# Mutating a minibinder against an ECF sigma factor

The target, an ECF-subfamily RNA polymerase sigma-70 factor from Bacteroidota (possibly one domain of it): MAEHVNDTFMQQLNQHLGIAHKVCGLYFDDAEEKQDVIQEMLYQLWRSYPGFDGRSKFSTWMYRVCLNTALTYRRKERKHQSQPLSPGHHQIPDEPAGHQEESIKQLHAAIATLSPLNKAVVLLYLEDLRYEEIAQVTGLTKSNVSVRLVRIKKELEKMLKKQENPYSHANPR

The starting binder, a 65-residue minibinder: MTEEEKEKKIKKFFKAMEKYKKRFLKKLEKRKEKGEIDEEDIKELLEAYYRFFLDSFYRVLKKLR

The predicted pose of the binder on its target:
């Protein structure tokens, strides 16, 4: 179990550290909590690497390990809460500096309101994984991924139209 | 960003690295006591964490430029 190839694993890990950053930032805001999750991600990656058979890309496998670690950690934290994840509402946003920058902020805020599994699906879609790869990472079927992406797109469009209304009116926000 | 602000951020990251590395070591020592890993495994995992933390630092510096 403790056996692994230091050069190969470390080289692959170093090339894909962005995956851990992206997954951790998707689910956690607290700096100390992020570090605890990262440490667990690294342990699980290291422990699981001898079983990595190379049938998928290292990045696809790493997404699976990191997402599973993050979601497991998050479920343990929510075990003592009876409410769903509840991101803040931006009813009166600050005056925007530019439409593109504000639209990107609003997209990230909308993604933050999705269920944890749908966050993973949309993240992997935006990272250009194929539906089959998203299915591998998430444990969903390919058709379920397709259905979820249709629903996610509708949900995000709905949320972005609500946030766009202040920018579409003649009145300043 | 000023050179002073950059230097404060660098010092803060270095201090945080020491704190979190120490915390990771405590967790790894407990796994070693359970027979799950050995001393060489701890070295590798600490190195992996160090590389992650340096990458985080590089990303912050790139943003400051």
């Amino acid at each position: 179990m403790a056996e692994h190839v230091n050069d190969t694993f470390m080289q692959q890990l170093n090339q894909h550290l962005g995956i851990a950053h992206k997954v951790c930032g998707l689910y956690f805001d607290d700096a100390e909590e992020k570090q605890d999750v990262i440490q667990e991600m690294l342990y699980q990656l290291w422990r699981s690497y001898p079983g990595f058979d190379g049938r998928s890309k290292f990045s696809t496998w790493m997404y699976r390990v990191c997402l599973n670690t993050a979601l497991t950690y998050r479920r343990k934290e929510r075990k003592h809460q009876s409410q769903p994840l509840s991101p803040g509402h931006h009813q009166i946003p600050d005056e925007p500096a530019g439409h593109q920058e504000e639209s990107i902020k609003q997209l990230h805020a909308a993604i933050a309101t999705l269920s944890p599994l749908n966050k993973a699906v949309v993240l992997l879609y935006l990272e250009d994984l194929r539906y089959e790869e998203i299915a591998q990472v998430t444990g969903l079927t390919k058709s379920n991924v397709s259905v979820r992406l249709v629903r996610i797109k509708k949900e995000l469009e709905k949320m972005l139209k609500k946030q766009e209304n202040p920018y579409s009116h003649a009145n300043p926000r | 960003m000023t050179e002073e602000e950059k230097e404060k951020k660098i010092k803060k990251f270095f201090k945080a690295m020491e704190k979190y590395k120490k915390r990771f070591l405590k967790k790894l020592e407990k796994r070693k006591e359970k027979g799950e890993i050995d001393e060489e495994d701890i070295k590798e995992l600490l190195e992996a964490y160090y590389r992650f933390f340096l990458d985080s630092f590089y990303r912050v510096l790139k943003k400051l430029r």

The site is helical. The binder's first helix faces the target's acidic E32, D36 and E40, along with Q39 and Y43. Its second helix lies across the target's M10, L17, H21, I38, L42 and W46.

All structures and binding effects here are computed, not measured. Each step mutates the baseline, the best binder so far.

## Step 1: Y to I at position 49, R to K at position 51

With these mutations, predicted binding goes down. Binder Y49 hydrogen-bonds to target Q35 and packs against I38, Q39 and L42; isoleucine, shorter and without a hydroxyl, keeps only Q39 and L42. K51 settles on target M10, which arginine only grazes, while binder K27 loses its hydrogen bond to target Q39. Losing the tyrosine plausibly matters most, though the pair cannot be separated.

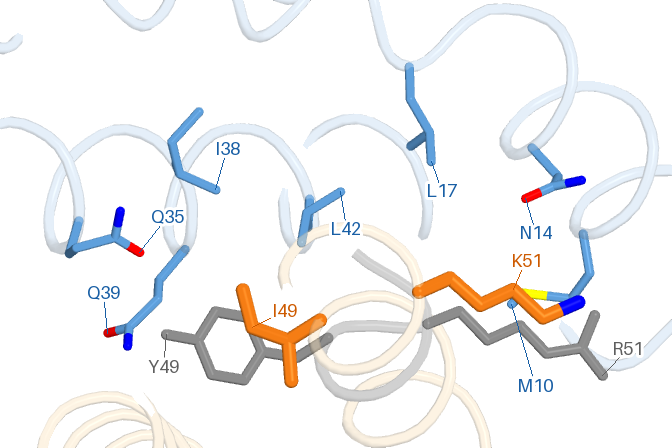
Positions 49 (Y to I) and 51 (R to K) near target M10, Q35, I38 and L42, with old side chains gray, new ones orange and target residues blue. Here and below, any dashes link polar atoms that lie close in one sampled model; the text counts only contacts that most of the models share.

## Step 2: M to H at position 17, F to Y at position 52

This variant is predicted to bind more tightly than the baseline. Binder position 17 makes no lasting contact either way. The ring at 52 stays on target H21 and I38, leaves L17 and A20, and gains a hydrogen bond to Q35. Binder Y20 also gains one to target E32. These bonds may help, but neither mutation is tested alone. Both are carried forward.

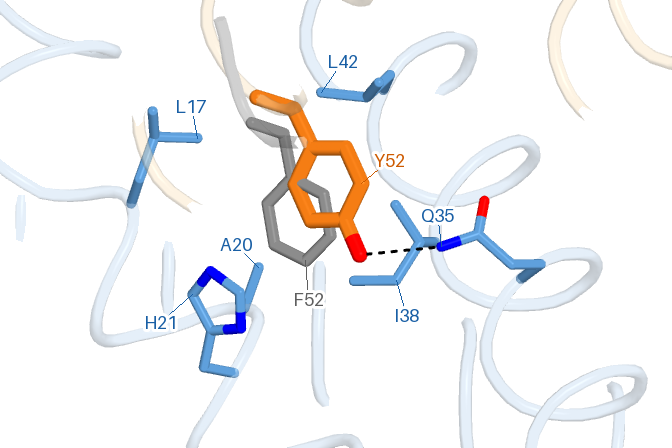
F to Y at position 52, near target L17, H21, Q35 and I38.

## Step 3: F to T at position 24

The complex is likely much looser than with the baseline. Threonine still touches target Q39, but the hydrogen bonds gained in step 2 vanish. The large ring probably supports the surrounding interface in a way a small side chain cannot.

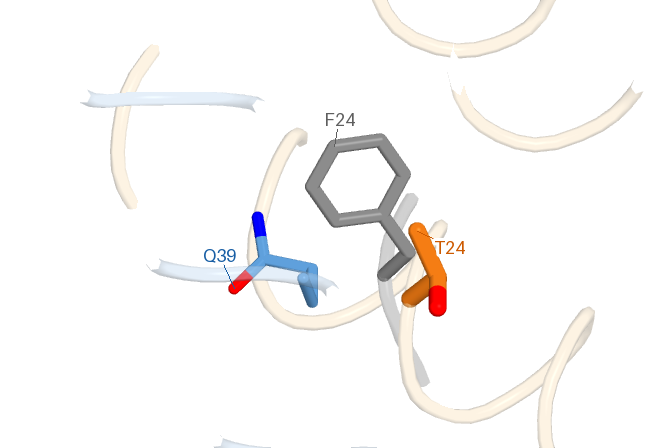
F to T at position 24, beside target Q39.

## Step 4: Y to T at position 20, Y to V at position 52

Shrinking both tyrosines makes predicted binding fall sharply. In the baseline, Y20 lies against target E32 and Q35, and Y52 against H21 and I38. The variant cannot be placed reliably on the target. Too much packing surface may be gone, but either mutation could be responsible.

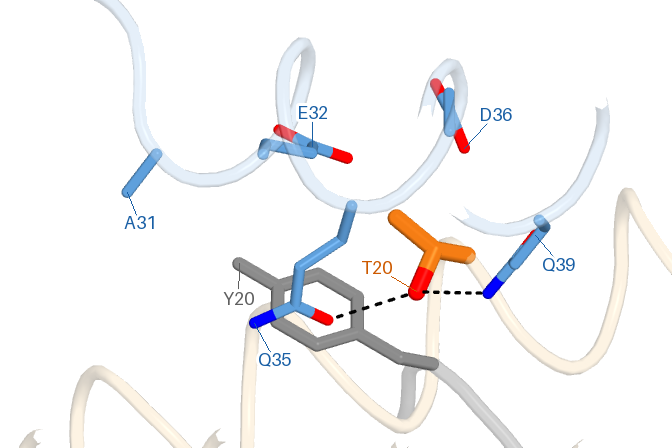
Y to T at position 20, near target E32, Q35 and Q39.

## Step 5: R to M at position 31

The modelled complex binds far less tightly than the baseline. Binder R31 forms a salt bridge with target E40 and rests on Y43. Methionine cannot supply the charge, which may explain why no dependable binding arrangement emerges.

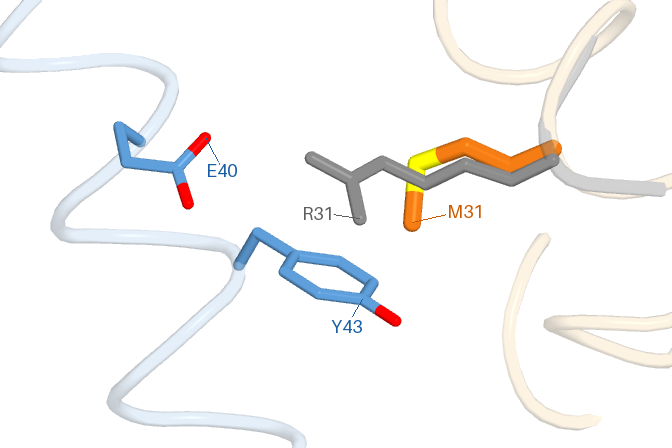
R to M at position 31, overlaid on the earlier pose beside target E40 and Y43.

## Step 6: R to Q at position 51, D to S at position 55

The complex is likely about as tight as before, so the baseline stands. Position 51 trades packing on target M10 for glancing contact with N14 and L17. Serine at 55, like aspartate, touches target L17 and hydrogen-bonds to H21, suggesting that a small, uncharged partner suffices.

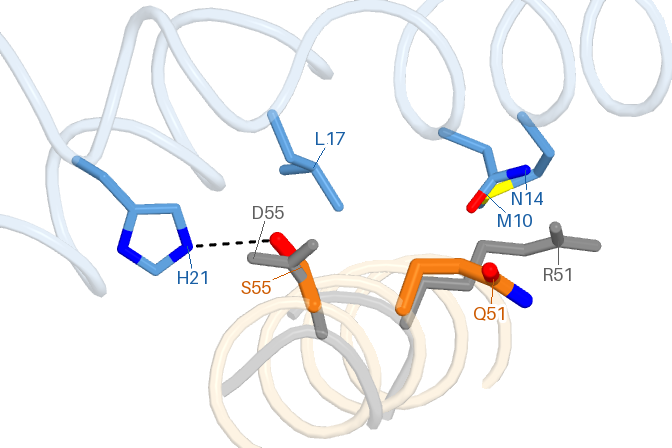
R to Q at 51 and D to S at 55, near target M10, L17 and H21.

## Step 7: Y to N at position 20, D to M at position 41

Predicted binding stays flat, and neither mutation is kept. N20 loses target E32 but retains Q35 and the backbone hydrogen bond to Q39. M41 packs on target W46, as aspartate does. Binder Y52 loses its bond to target Q35, while binder A48 and Y49 gain contacts that may compensate. Position 20 apparently can do without a ring.

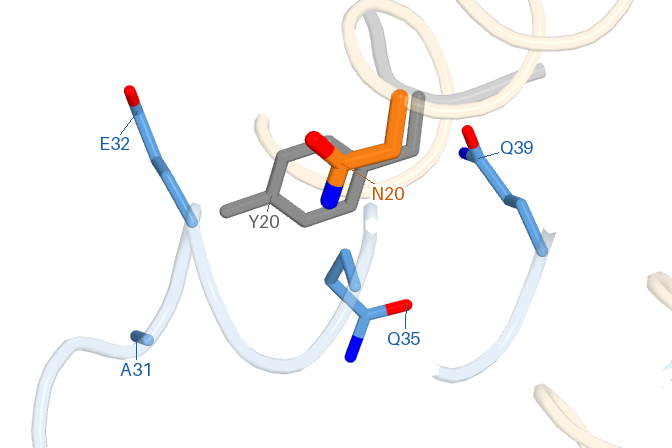
Y to N at position 20, near target E32, Q35 and Q39.

## Step 8: E to I at position 44

This complex is predicted to bind more tightly and becomes the baseline. Glutamate hydrogen-bonds to target W46; isoleucine instead packs against W46 and N6. Binder D41 takes over hydrogen bonding to W46, and the binder's loop gains contacts with target Y43 and R47. Covering the tryptophan with a nonpolar side chain, while a neighbor satisfies its polar group, plausibly explains the gain. It comes despite losing both hydrogen bonds from step 2.

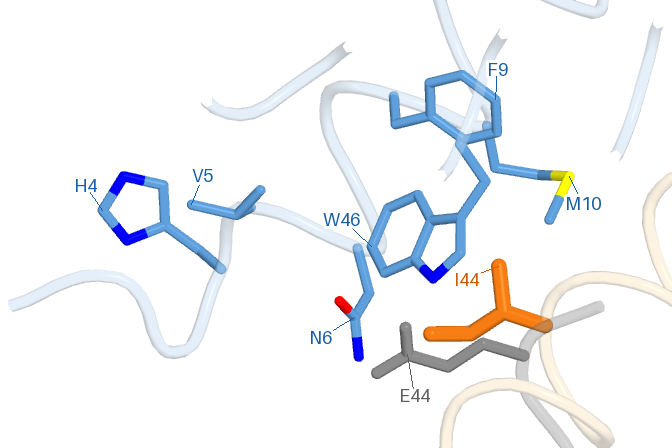
E to I at position 44, near target N6 and W46.

## Step 9: R to N at position 59

The complex is likely no tighter or looser than the baseline. Asparagine loses arginine's packing on target H21, while binder E40 gains a hydrogen bond to target N6. The arginine stays.

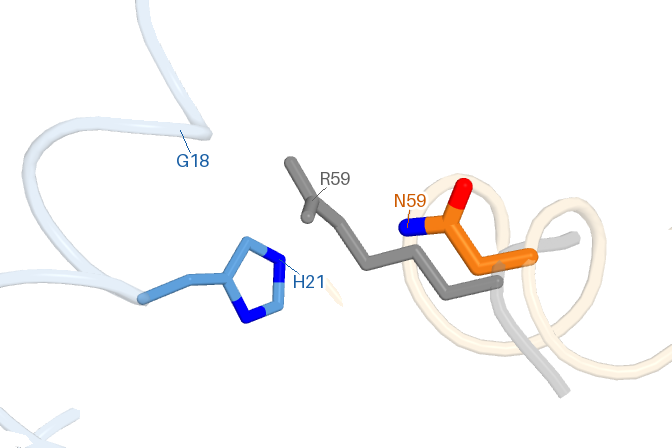
R to N at position 59, near target G18 and H21.

## Step 10: R to E at position 59

With the charge reversed, predicted binding again holds level. Glutamate also loses target H21, this time with no gain elsewhere, so that contact seems to contribute little. The baseline is unchanged.

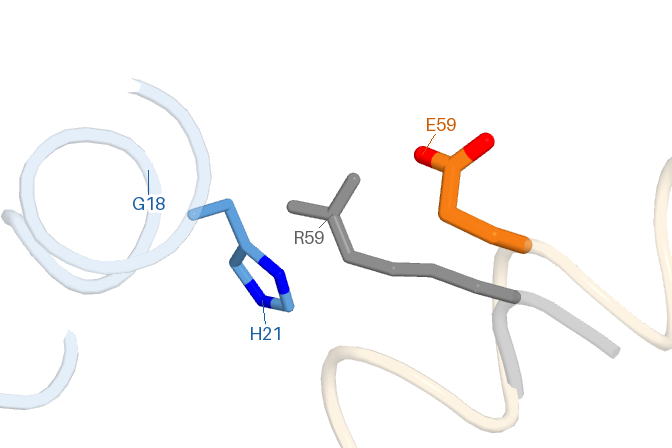
R to E at position 59, near target G18 and H21.

## Step 11: R to K at position 23, Y to F at position 52

This variant is expected to bind about as tightly as the baseline, which stands. K23 preserves the salt bridges to target E32 and D36, although binder K19 loses its own to E32. F52 keeps target H21 and I38 and regains L17 and A20. In this background, the hydroxyl at 52 appears dispensable.

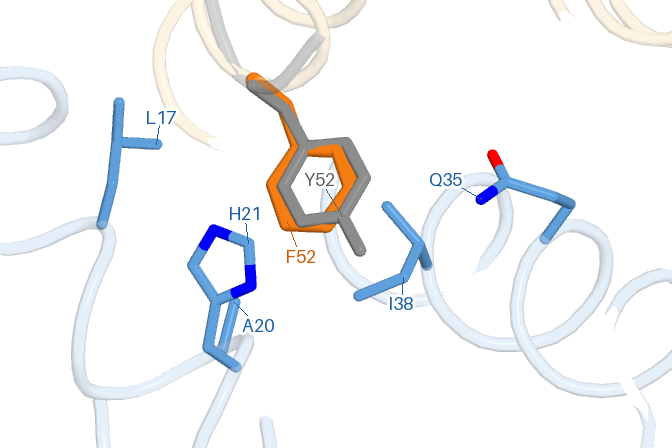
Y to F at position 52, near target L17, A20, H21 and I38.

## Step 12: L to R at position 45

The complex is likely far looser than with the baseline, and its geometry becomes uncertain. Binder L45 nestles among target L42, Y43 and W46. Arginine would bring a long, charged side chain into that hydrophobic patch, probably at a heavy cost in desolvation and fit.

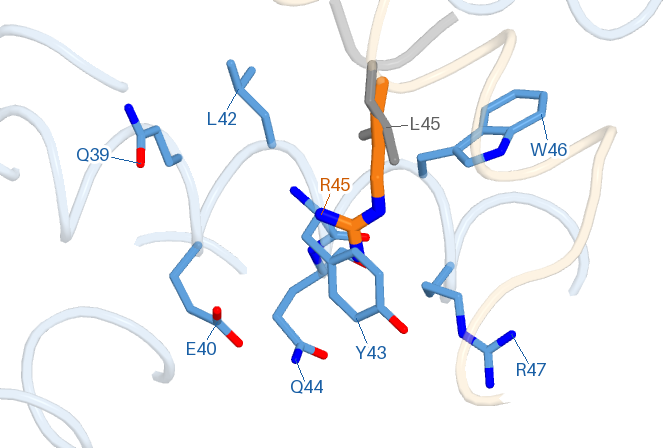
L to R at position 45, overlaid on the earlier pose near target L42, Y43 and W46.

## Step 13: R to Y at position 51

Predicted binding barely moves. Arginine now packs on target N14, and tyrosine reaches M10 as well. Extra contact here brings no evident benefit, so R51 remains.

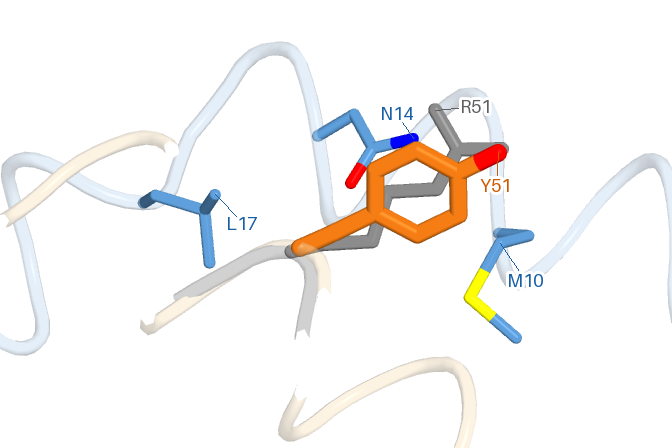
R to Y at position 51, near target M10 and N14.

## Step 14: K to A at position 27, E to H at position 47

The modelled complex binds about as tightly as the baseline and is not adopted. Alanine gives up the salt bridge to target D36 and the hydrogen bond to Q39, while H47 keeps glutamate's packing on M10. Binder R23 also pairs with D36, which may soften the loss.

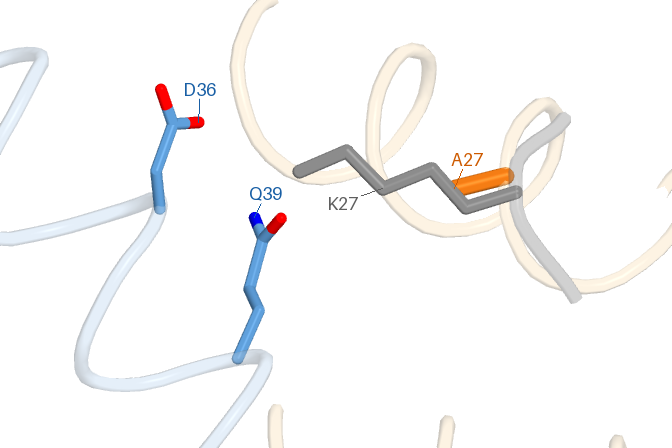
K to A at position 27, near target D36 and Q39.

## Step 15: K to E at position 11, E to Q at position 47

The complex is likely tighter than with the baseline, and both mutations are carried forward. Position 11 has no persistent target contact before or after, and position 47 packs on target M10 either way. The contacts do not explain the gain or show which mutation provides it.

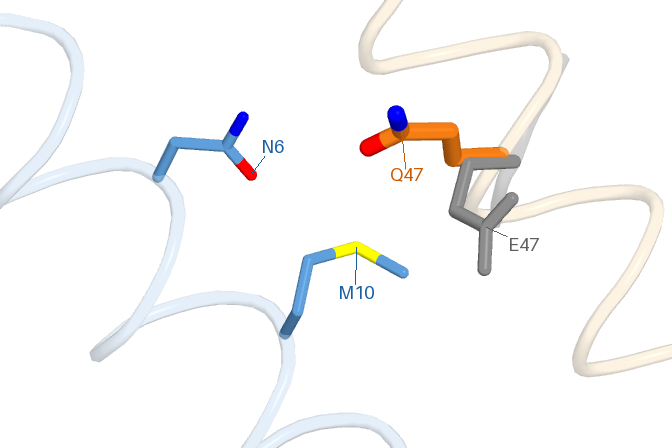
E to Q at position 47, near target N6 and M10.

## Step 16: F to Y at position 24, S to D at position 56

Predicted binding stays about the same, and the baseline stands. Y24 still packs on target Q39 and adds a hydrogen bond to its backbone. D56 packs against target H21, which serine only brushes, but binder L45 loses target L42. Compared with step 3, this suggests that the ring at 24 matters more than an added bond.

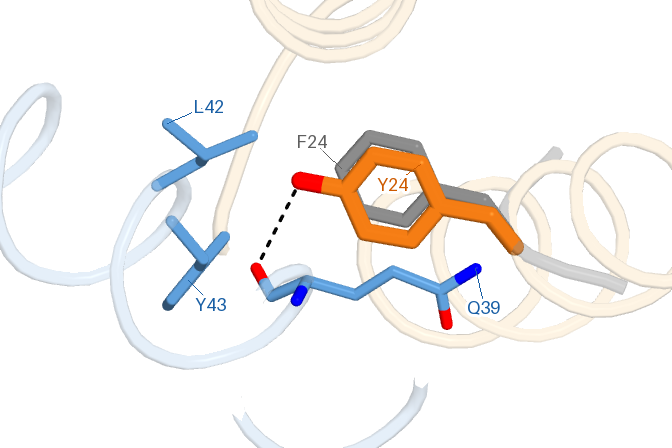
F to Y at position 24, near target Q39, L42 and Y43.

## What the target wants

The best design comes from step 15 and carries E11, H17, I44, Q47 and Y52. It has a confidently modelled interface and is predicted to bind far better than the start.

Its sequence: MTEEEKEKKIEKFFKAHEKYKKRFLKKLEKRKEKGEIDEEDIKILLQAYYRYFLDSFYRVLKKLR

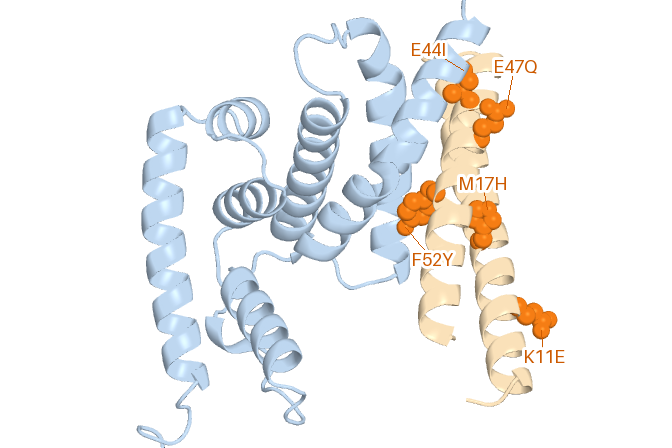
The final complex, with the target pale blue, the binder pale orange and side chains that differ from the start as orange spheres.

The predictions favor nonpolar side chains around target W46: leucine at binder position 45 and isoleucine at 44. They favor arginine at 31, facing target E40 and Y43, and an aromatic ring at 24, against target Q39. Less directly, paired mutations support tyrosine at 49, beside target Q35 and L42, a ring at 52, on target H21 and I38, and a positive charge at 23, facing target E32 and D36.

Binder positions 51, 55 and 59 appear tolerant. The changes to avoid are putting a charge at 45, removing the charge at 31, shrinking 24, and shrinking 20 and 52 together.